# Design review: a minibinder against arsenate reductase

The starting design is a 90-residue helical minibinder that rests its second and third helices against arsenate reductase from Lactococcus taiwanensis. All structures and binding outcomes described here are computed, and none has been measured.

Target sequence: MIRVYYNGHLDASTKKIYDWLHLYKIKFEIINEKNITKNIVKKMLSLSDYGFSEILVNKKASTGLNKTIYSKYKIDNLSTEELIQLILVYPSLLRSPIIYDDKKILVGCDRYELRRFLAD

Starting design: SLSESELPDAIADLKAEVEGEDFDDEAYENAVALIRDLQSSLASLLAAAEAEEGGGERKERLESYRDQVFELASKMLERYREMKAEEAAQ

Structure prediction before any mutation:
Amino acid sequence: MIRVYYNGHLDASTKKIYDWLHLYKIKFEIINEKNITKNIVKKMLSLSDYGFSEILVNKKASTGLNKTIYSKYKIDNLSTEELIQLILVYPSLLRSPIIYDDKKILVGCDRYELRRFLAD
Amino acid sequence: SLSESELPDAIADLKAEVEGEDFDDEAYENAVALIRDLQSSLASLLAAAEAEEGGGERKERLESYRDQVFELASKMLERYREMKAEEAAQ
Repeated sequence: MIRVYYNGHLDASTKKIYDWLHLYKIKFEIINEKNITKNIVKKMLSLSDYGFSEILVNKKASTGLNKTIYSKYKIDNLSTEELIQLILVYPSLLRSPIIYDDKKILVGCDRYELRRFLAD
Repeated sequence: SLSESELPDAIADLKAEVEGEDFDDEAYENAVALIRDLQSSLASLLAAAEAEEGGGERKERLESYRDQVFELASKMLERYREMKAEEAAQ
């Protein structure tokens, strides 16, 4: 099952994914900040080639709440479990959108990378 | 979602979970749920207060609640870290 995570704001990247999935009549489920879970974050990490650096908002580019969170917490000093808990408290730390299935993940909306989700 | 009048009681409930003597996994899960509900509610209420003319006093009060929730979340995560370090030391 293909899942699309987004932070609740329908930006251009998220709309591209939705339009692409509808164009190819692909079934998918939506995950948002209200229903993100520990198991979902762990699944995203297991599919990521670069782990947390792939799925988290860039520290140096962060603004607003995320900048405040990164100033308070030195995430490089946190264990994997501690950082997962921080994400569950502050889901805004996750990049948006994220699309994944049982085997692969894409952070963002690169159209050429979306072709990876065409059914076998 | 919480109304503005419900915020003080919800913050008091969160404080009780975070600062209680017996902090366990259940207290942690309850606190996380309260924090996420408070954050979502405050975001909506602050947006509404920004749209109001003369809403500065209400906005300041809501921002104070938001800051309290942020500090309680920090305390909760530190207590969780301590709890897990104790478990690992056994």

From helix 2, the binder's Tyr28 touches and hydrogen bonds to target Gln85, Arg36 hydrogen bonds to the backbone of target Glu33, Ile36 and Leu88, and Gln39 rests on target Tyr90. From helix 3, Phe70 lies against target Thr68, Lys72 and Tyr90, and Leu77 against target Tyr73, Gln85 and Val89. Further along, the binder's Tyr80 meets target Gln85 and its Arg81 pairs with target Glu82.

Each trial makes one mutation in the binder and is compared with the parent, the best design up to that point.

## The patch around target Glu82

Trial 1 is R81W, replacing the helix 3 arginine that lies against target Glu82 and forms a salt bridge with it. Computed binding goes up sharply, and this variant becomes the parent. Trp81 spreads over target Tyr73, Leu78 and Glu82 and hydrogen bonds to Gln85. Meanwhile, binder Tyr28 loses its contacts with target Gln85, and binder Arg36 its bond to target Leu88. Covering nonpolar surface with a broad ring is probably worth more here than a salt bridge that competes with water.

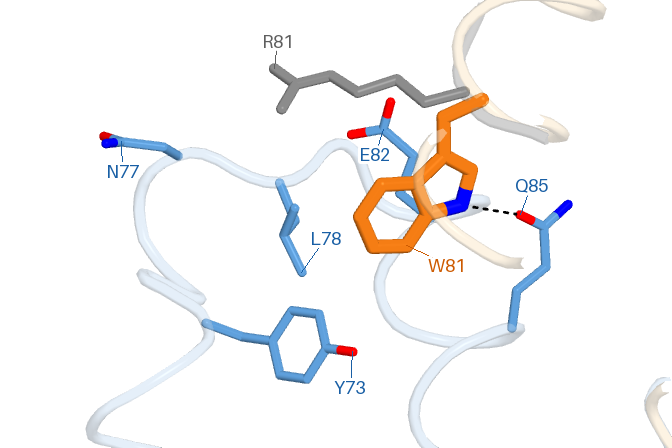
R81W beside target Tyr73, Leu78, Glu82 and Gln85, with the old side chain in gray, the new one in orange and target residues in blue. These views use one predicted model apiece and draw its polar contacts as dashes; a bond that most other predictions lack is treated as absent in the text.

In trial 2, W81L puts leucine in place of the tryptophan that touches target Tyr73, Leu78, Glu82 and Gln85. It comes out far behind in the prediction, with no reliable placement on the target. Hydrophobicity alone seems insufficient, since leucine has neither the indole's broad face nor its hydrogen bond donor.

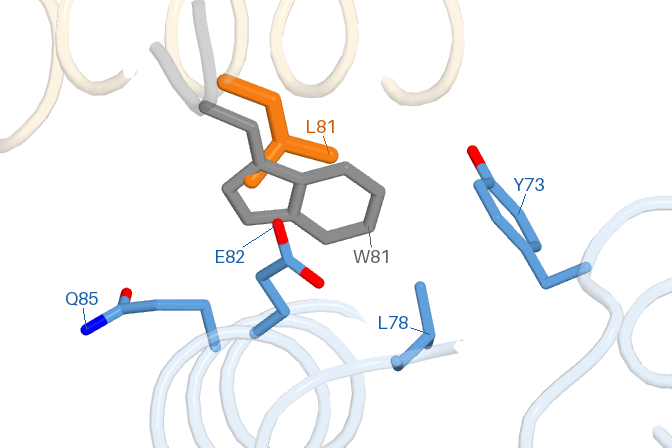
W81L with target Tyr73, Leu78, Glu82 and Gln85.

Trial 3, W81Y, exchanges the same tryptophan for another aromatic residue. Computed binding drops steeply, so Trp81 stays. Tyr81 touches target Glu82 and hydrogen bonds to its backbone, and binder Tyr28 recovers its contacts with target Gln85. However, tyrosine does not cover target Tyr73 and Leu78. Of the residues tried here, only tryptophan is seen to do so, which may explain its advantage.

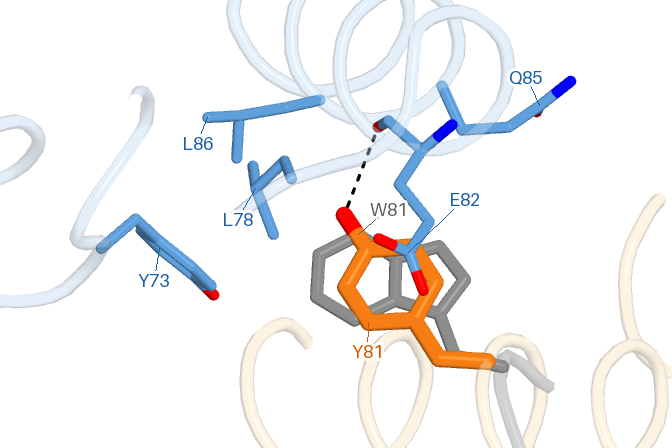
W81Y among target Tyr73, Leu78, Glu82, Gln85 and Leu86.

## Beside target Lys72

Trial 4 makes S74R at a helix 3 serine that only grazes target Lys72 and Tyr73. The variant falls far behind in the prediction and is set aside. Its position on the target is uncertain, so the cause is too, but arginine may be too bulky here or may be repelled by the target lysine.

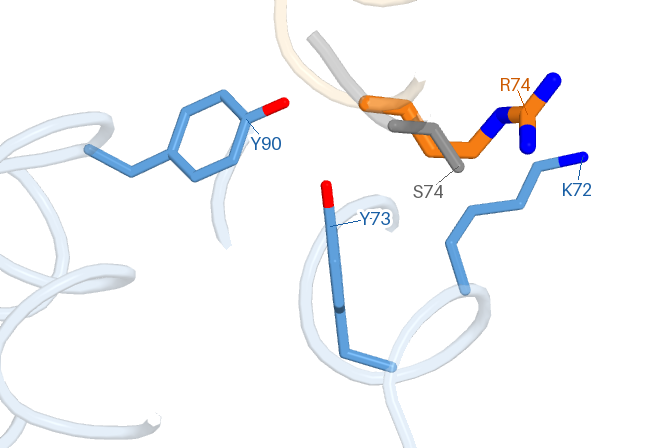
S74R near target Lys72, Tyr73 and Tyr90.

## The target loops facing helix 2

Trial 5, R36E, reverses the charge of the arginine that, in this parent, hydrogen bonds to the backbone of target Glu33, Lys34 and Ile36. Computed binding goes down heavily, and no dependable complex emerges. Arginine can donate hydrogen bonds to several backbone carbonyls at once. Glutamate cannot, and would likely bring negative charge up against those oxygens.

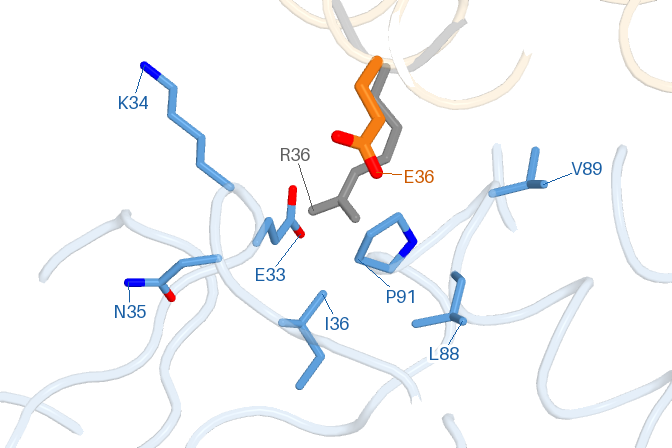
R36E laid onto the parent's pose, with target Glu33, Lys34, Asn35, Ile36, Leu88, Val89 and Pro91.

In trial 6, Q39N shortens a helix 2 glutamine that rests on target Tyr90 and hydrogen bonds to the backbone of target Val89. It comes out ahead in the prediction and joins R81W in the parent. Asn39 only brushes those residues, but binder Arg36 regains its bond to the backbone of target Leu88. Position 39's own contacts do not explain the gain; perhaps the shorter side chain lets the arginine settle more favorably.

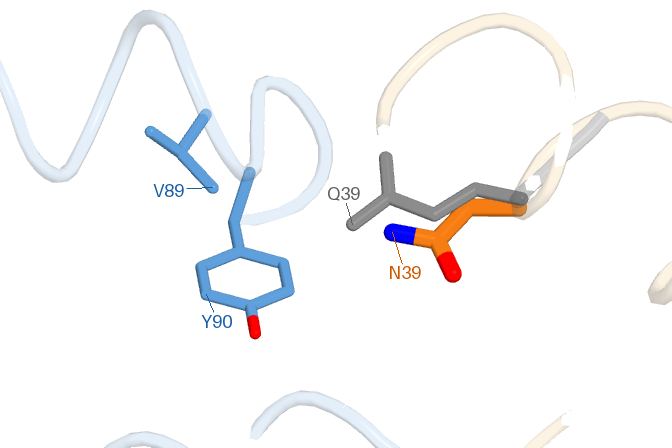
Q39N next to target Val89 and Tyr90.

## Across target Val89 and out to Lys34

Trial 7 is L77I, at the helix 3 leucine lying against target Tyr73 and Val89. Computed binding is essentially unchanged, and the parent keeps leucine. Ile77 holds on to target Val89 but not Tyr73. Binder Ile35 and Asn39 now touch target Val89 and Leu65 respectively, while binder Ser74 trades a hydrogen bond to target Lys72 for simple contact. These shifts may offset one another, leaving either hydrophobic isomer acceptable.

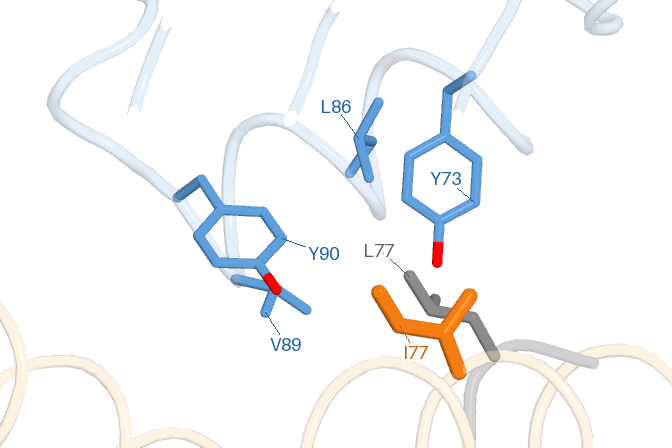
L77I with target Tyr73, Leu86, Val89 and Tyr90.

Trial 8, S40G, removes a helix 2 side chain that makes only glancing contact with target Lys34. The prediction puts it level with the parent, and it is not adopted. Gly40 has no persistent contact with the target, suggesting that the serine contributes little.

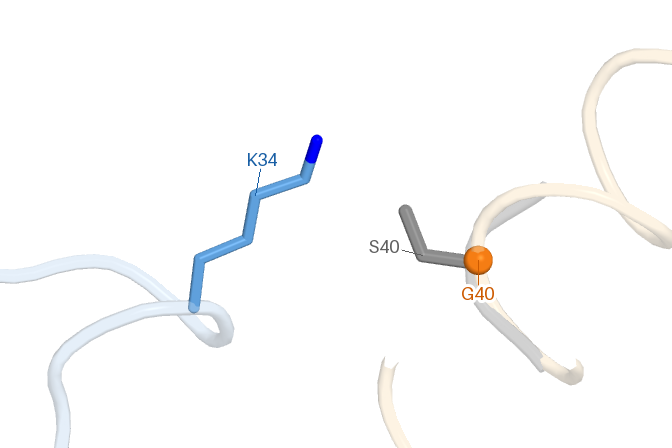
S40G opposite target Lys34.

## The surface from target Thr68 to Tyr90

In trial 9, F70W enlarges the helix 3 ring that sits against target Thr68, Ile69, Lys72 and Tyr90. Computed binding holds about steady, so phenylalanine remains. Trp70 touches the same residues. There appears to be room for the larger ring, but little more for it to gain.

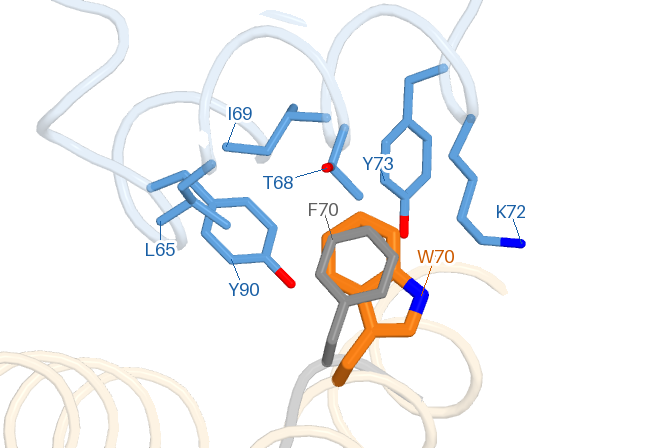
F70W amid target Leu65, Thr68, Ile69, Lys72, Tyr73 and Tyr90.

Trial 10, F70L, swaps that ring, with the same target neighbors, for an aliphatic side chain. This variant comes out behind in the prediction. Leu70 retains target Thr68 and Tyr90 but misses Ile69 and Lys72. Binder Ser74 also loses its bond to target Lys72, although binder Ile35 picks up target Val89. Leucine is probably too small to span the patch.

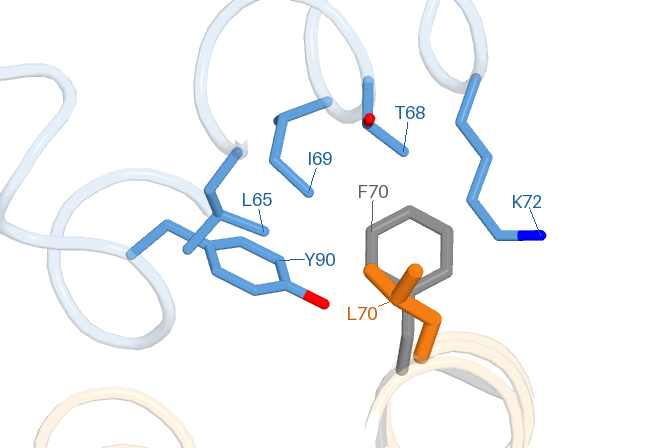
F70L with target Leu65, Thr68, Ile69, Lys72 and Tyr90.

With F70Y, trial 11 adds a hydroxyl to the ring lying between target Thr68, Ile69, Lys72 and Tyr90. Computed binding goes down. Tyr70 keeps the other contacts but loses target Tyr90. Since tryptophan fits, bulk alone is an unlikely cause; the hydroxyl may displace the ring without finding a partner.

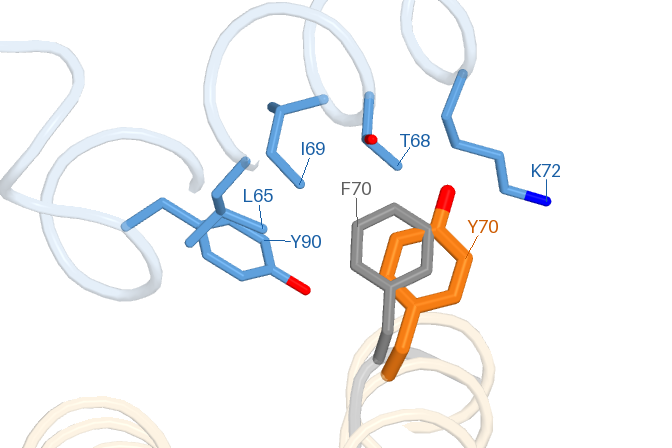
F70Y beside target Leu65, Thr68, Ile69, Lys72 and Tyr90.

## Along the face of helix 3

Trial 12 is A73S, at a binder alanine in light contact with target Tyr73, Val89 and Tyr90. The prediction shows no real change, and alanine is retained. Ser73 settles against target Tyr90, binder Ile35 and Met76 reach target Val89, and binder Asn39 reaches target Leu65. In exchange, binder Arg36 loses its bond to target Glu33, Ser74 its bond to target Lys72, and Leu77 its contact with target Tyr73. A small polar group seems tolerable, with gains and losses roughly cancelling.

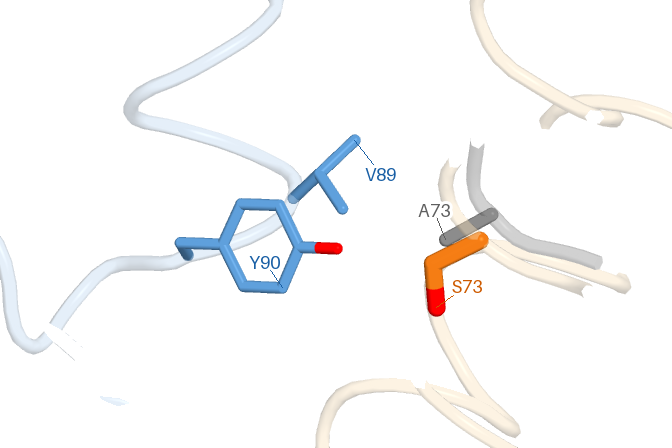
A73S facing target Val89 and Tyr90.

Trial 13, L77E, introduces a charge where leucine meets target Tyr73 and Val89. Computed binding falls a long way, and the variant cannot be placed with confidence. Unlike isoleucine, glutamate would probably have to shed water against a nonpolar surface with little compensation.

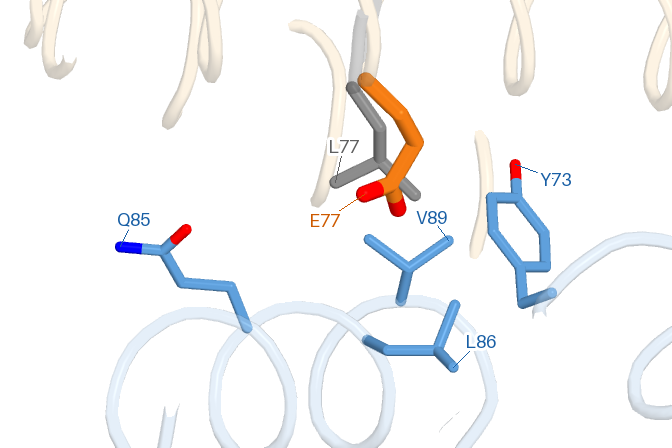
L77E overlaid on the parent's pose, with target Tyr73, Gln85, Leu86 and Val89.

In trial 14, F70E puts an acid in place of the ring contacting target Thr68, Ile69, Lys72 and Tyr90. It ends up behind the parent in the prediction. Glu70 merely skims target Thr68 and Lys72 and forms no salt bridge. Binder Tyr28 gains a bond to the backbone of target Gln85 and binder Ile35 touches target Val89, while binder Arg36 loses its bond to target Lys34. As with leucine and tyrosine, incomplete coverage of the patch is a plausible cause.

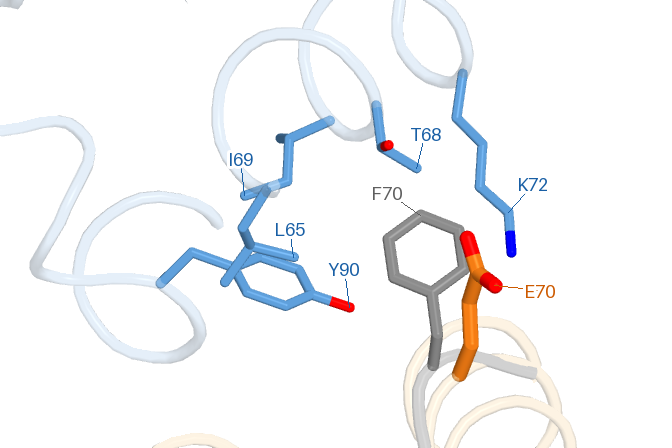
F70E near target Leu65, Thr68, Ile69, Lys72 and Tyr90.

Trial 15, A73E, changes the binder alanine that sits just within reach of target Tyr73, Val89 and Tyr90. The result is a large drop in computed binding, with no convincing bound arrangement. Given that serine is tolerated, glutamate's length, charge or both are the likely obstacle.

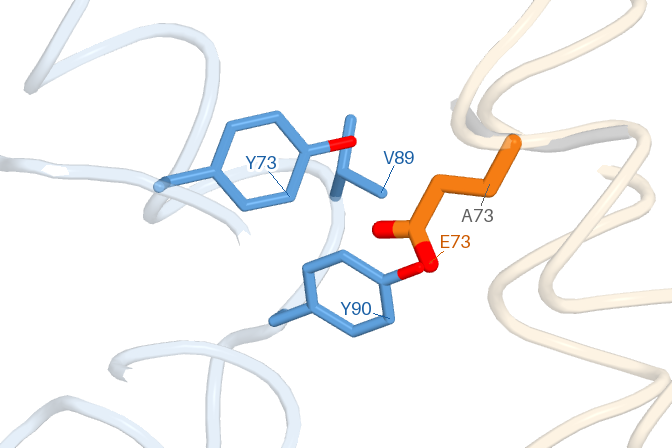
A73E superimposed on the parent's pose, with target Tyr73, Val89 and Tyr90.

Trial 16 revisits S74R in the parent carrying Q39N, where the serine hydrogen bonds to target Lys72. It comes out far behind in the prediction. Arg74 lacks that bond and only grazes target Tyr73, and binder Arg36 loses contact with target Pro91. The same outcome in both parents suggests that a long, positive side chain is a poor match beside this lysine.

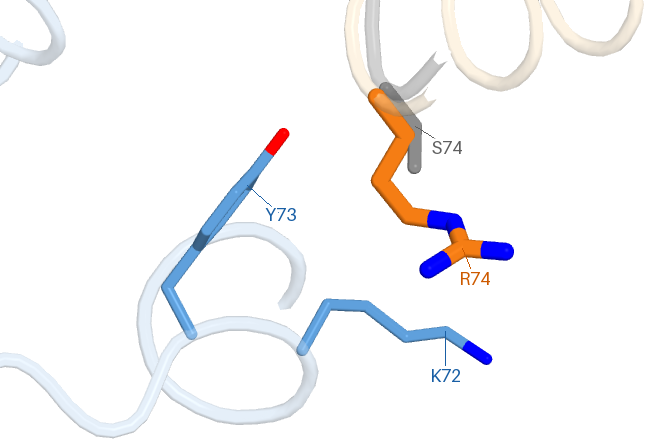
S74R alongside target Lys72 and Tyr73.

## The edge at target Gln85

Trial 17, Y28F, removes the hydroxyl from a helix 2 tyrosine that has only faint contact with target Gln85 in this parent. Computed binding goes up, and the mutation is kept. Phe28 rests against target Gln85, binder Leu77 now reaches that residue too, and binder Ile35 meets target Val89. With Trp81 already hydrogen bonding to the glutamine, the hydroxyl may be dispensable, and losing it may let the ring sit closer.

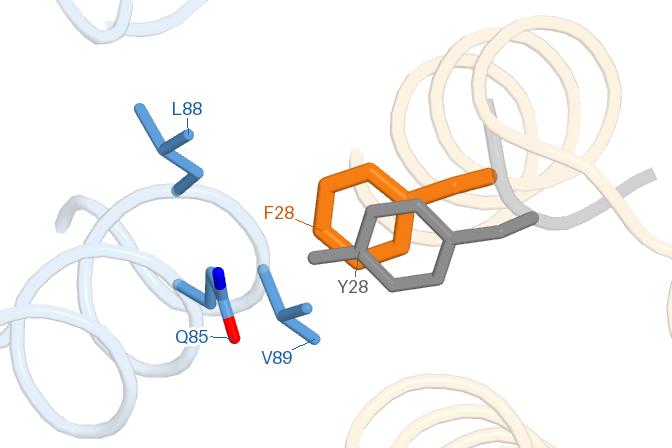
Y28F with target Gln85, Leu88 and Val89.

## The resulting design

The best design combines R81W, Q39N and Y28F. It comes out far ahead of the start in the prediction, and its interface is modelled with confidence.

Final design: SLSESELPDAIADLKAEVEGEDFDDEAFENAVALIRDLNSSLASLLAAAEAEEGGGERKERLESYRDQVFELASKMLERYWEMKAEEAAQ

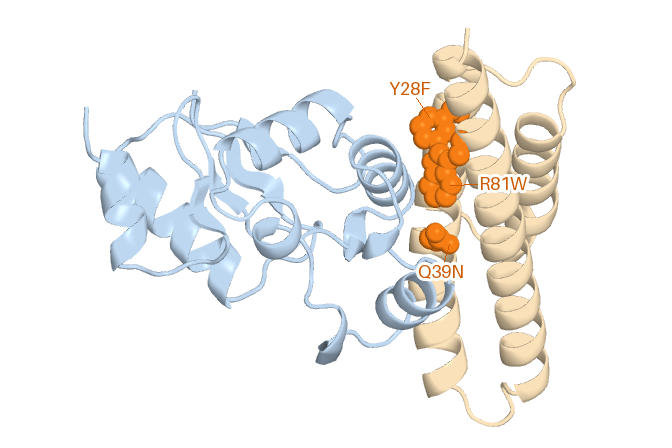
The whole final complex, with the target in pale blue, the binder in pale orange and side chains that differ from the start as orange spheres.

## What this target wants from a binder

The predictions favor tryptophan at binder position 81, covering target Tyr73, Leu78 and Glu82 while hydrogen bonding to Gln85. At position 70 they favor phenylalanine or tryptophan, spanning target Thr68, Ile69, Lys72 and Tyr90. Between these rings, position 77 suits leucine or isoleucine against target Val89, which binder Val32 and Ile35 also contact in the final model.

The main polar anchor appears to be binder Arg36, which bonds to the backbone of target Glu33, Lys34, Ile36 and Leu88 and rests on Pro91. Asparagine is favored over glutamine at binder position 39, and phenylalanine over tyrosine at 28, where it joins binder Tyr80 against target Gln85. Binder positions 73 and 74 seem best kept small, while 40 tolerates losing its side chain.

The predictions argue against glutamate at binder positions 36, 70, 73 and 77, arginine at 74, and leucine or tyrosine at either 70 or 81. Overall, they favor well-fitted rings and nonpolar contact on the target's helical face, with an arginine reaching the backbone of the neighboring loop.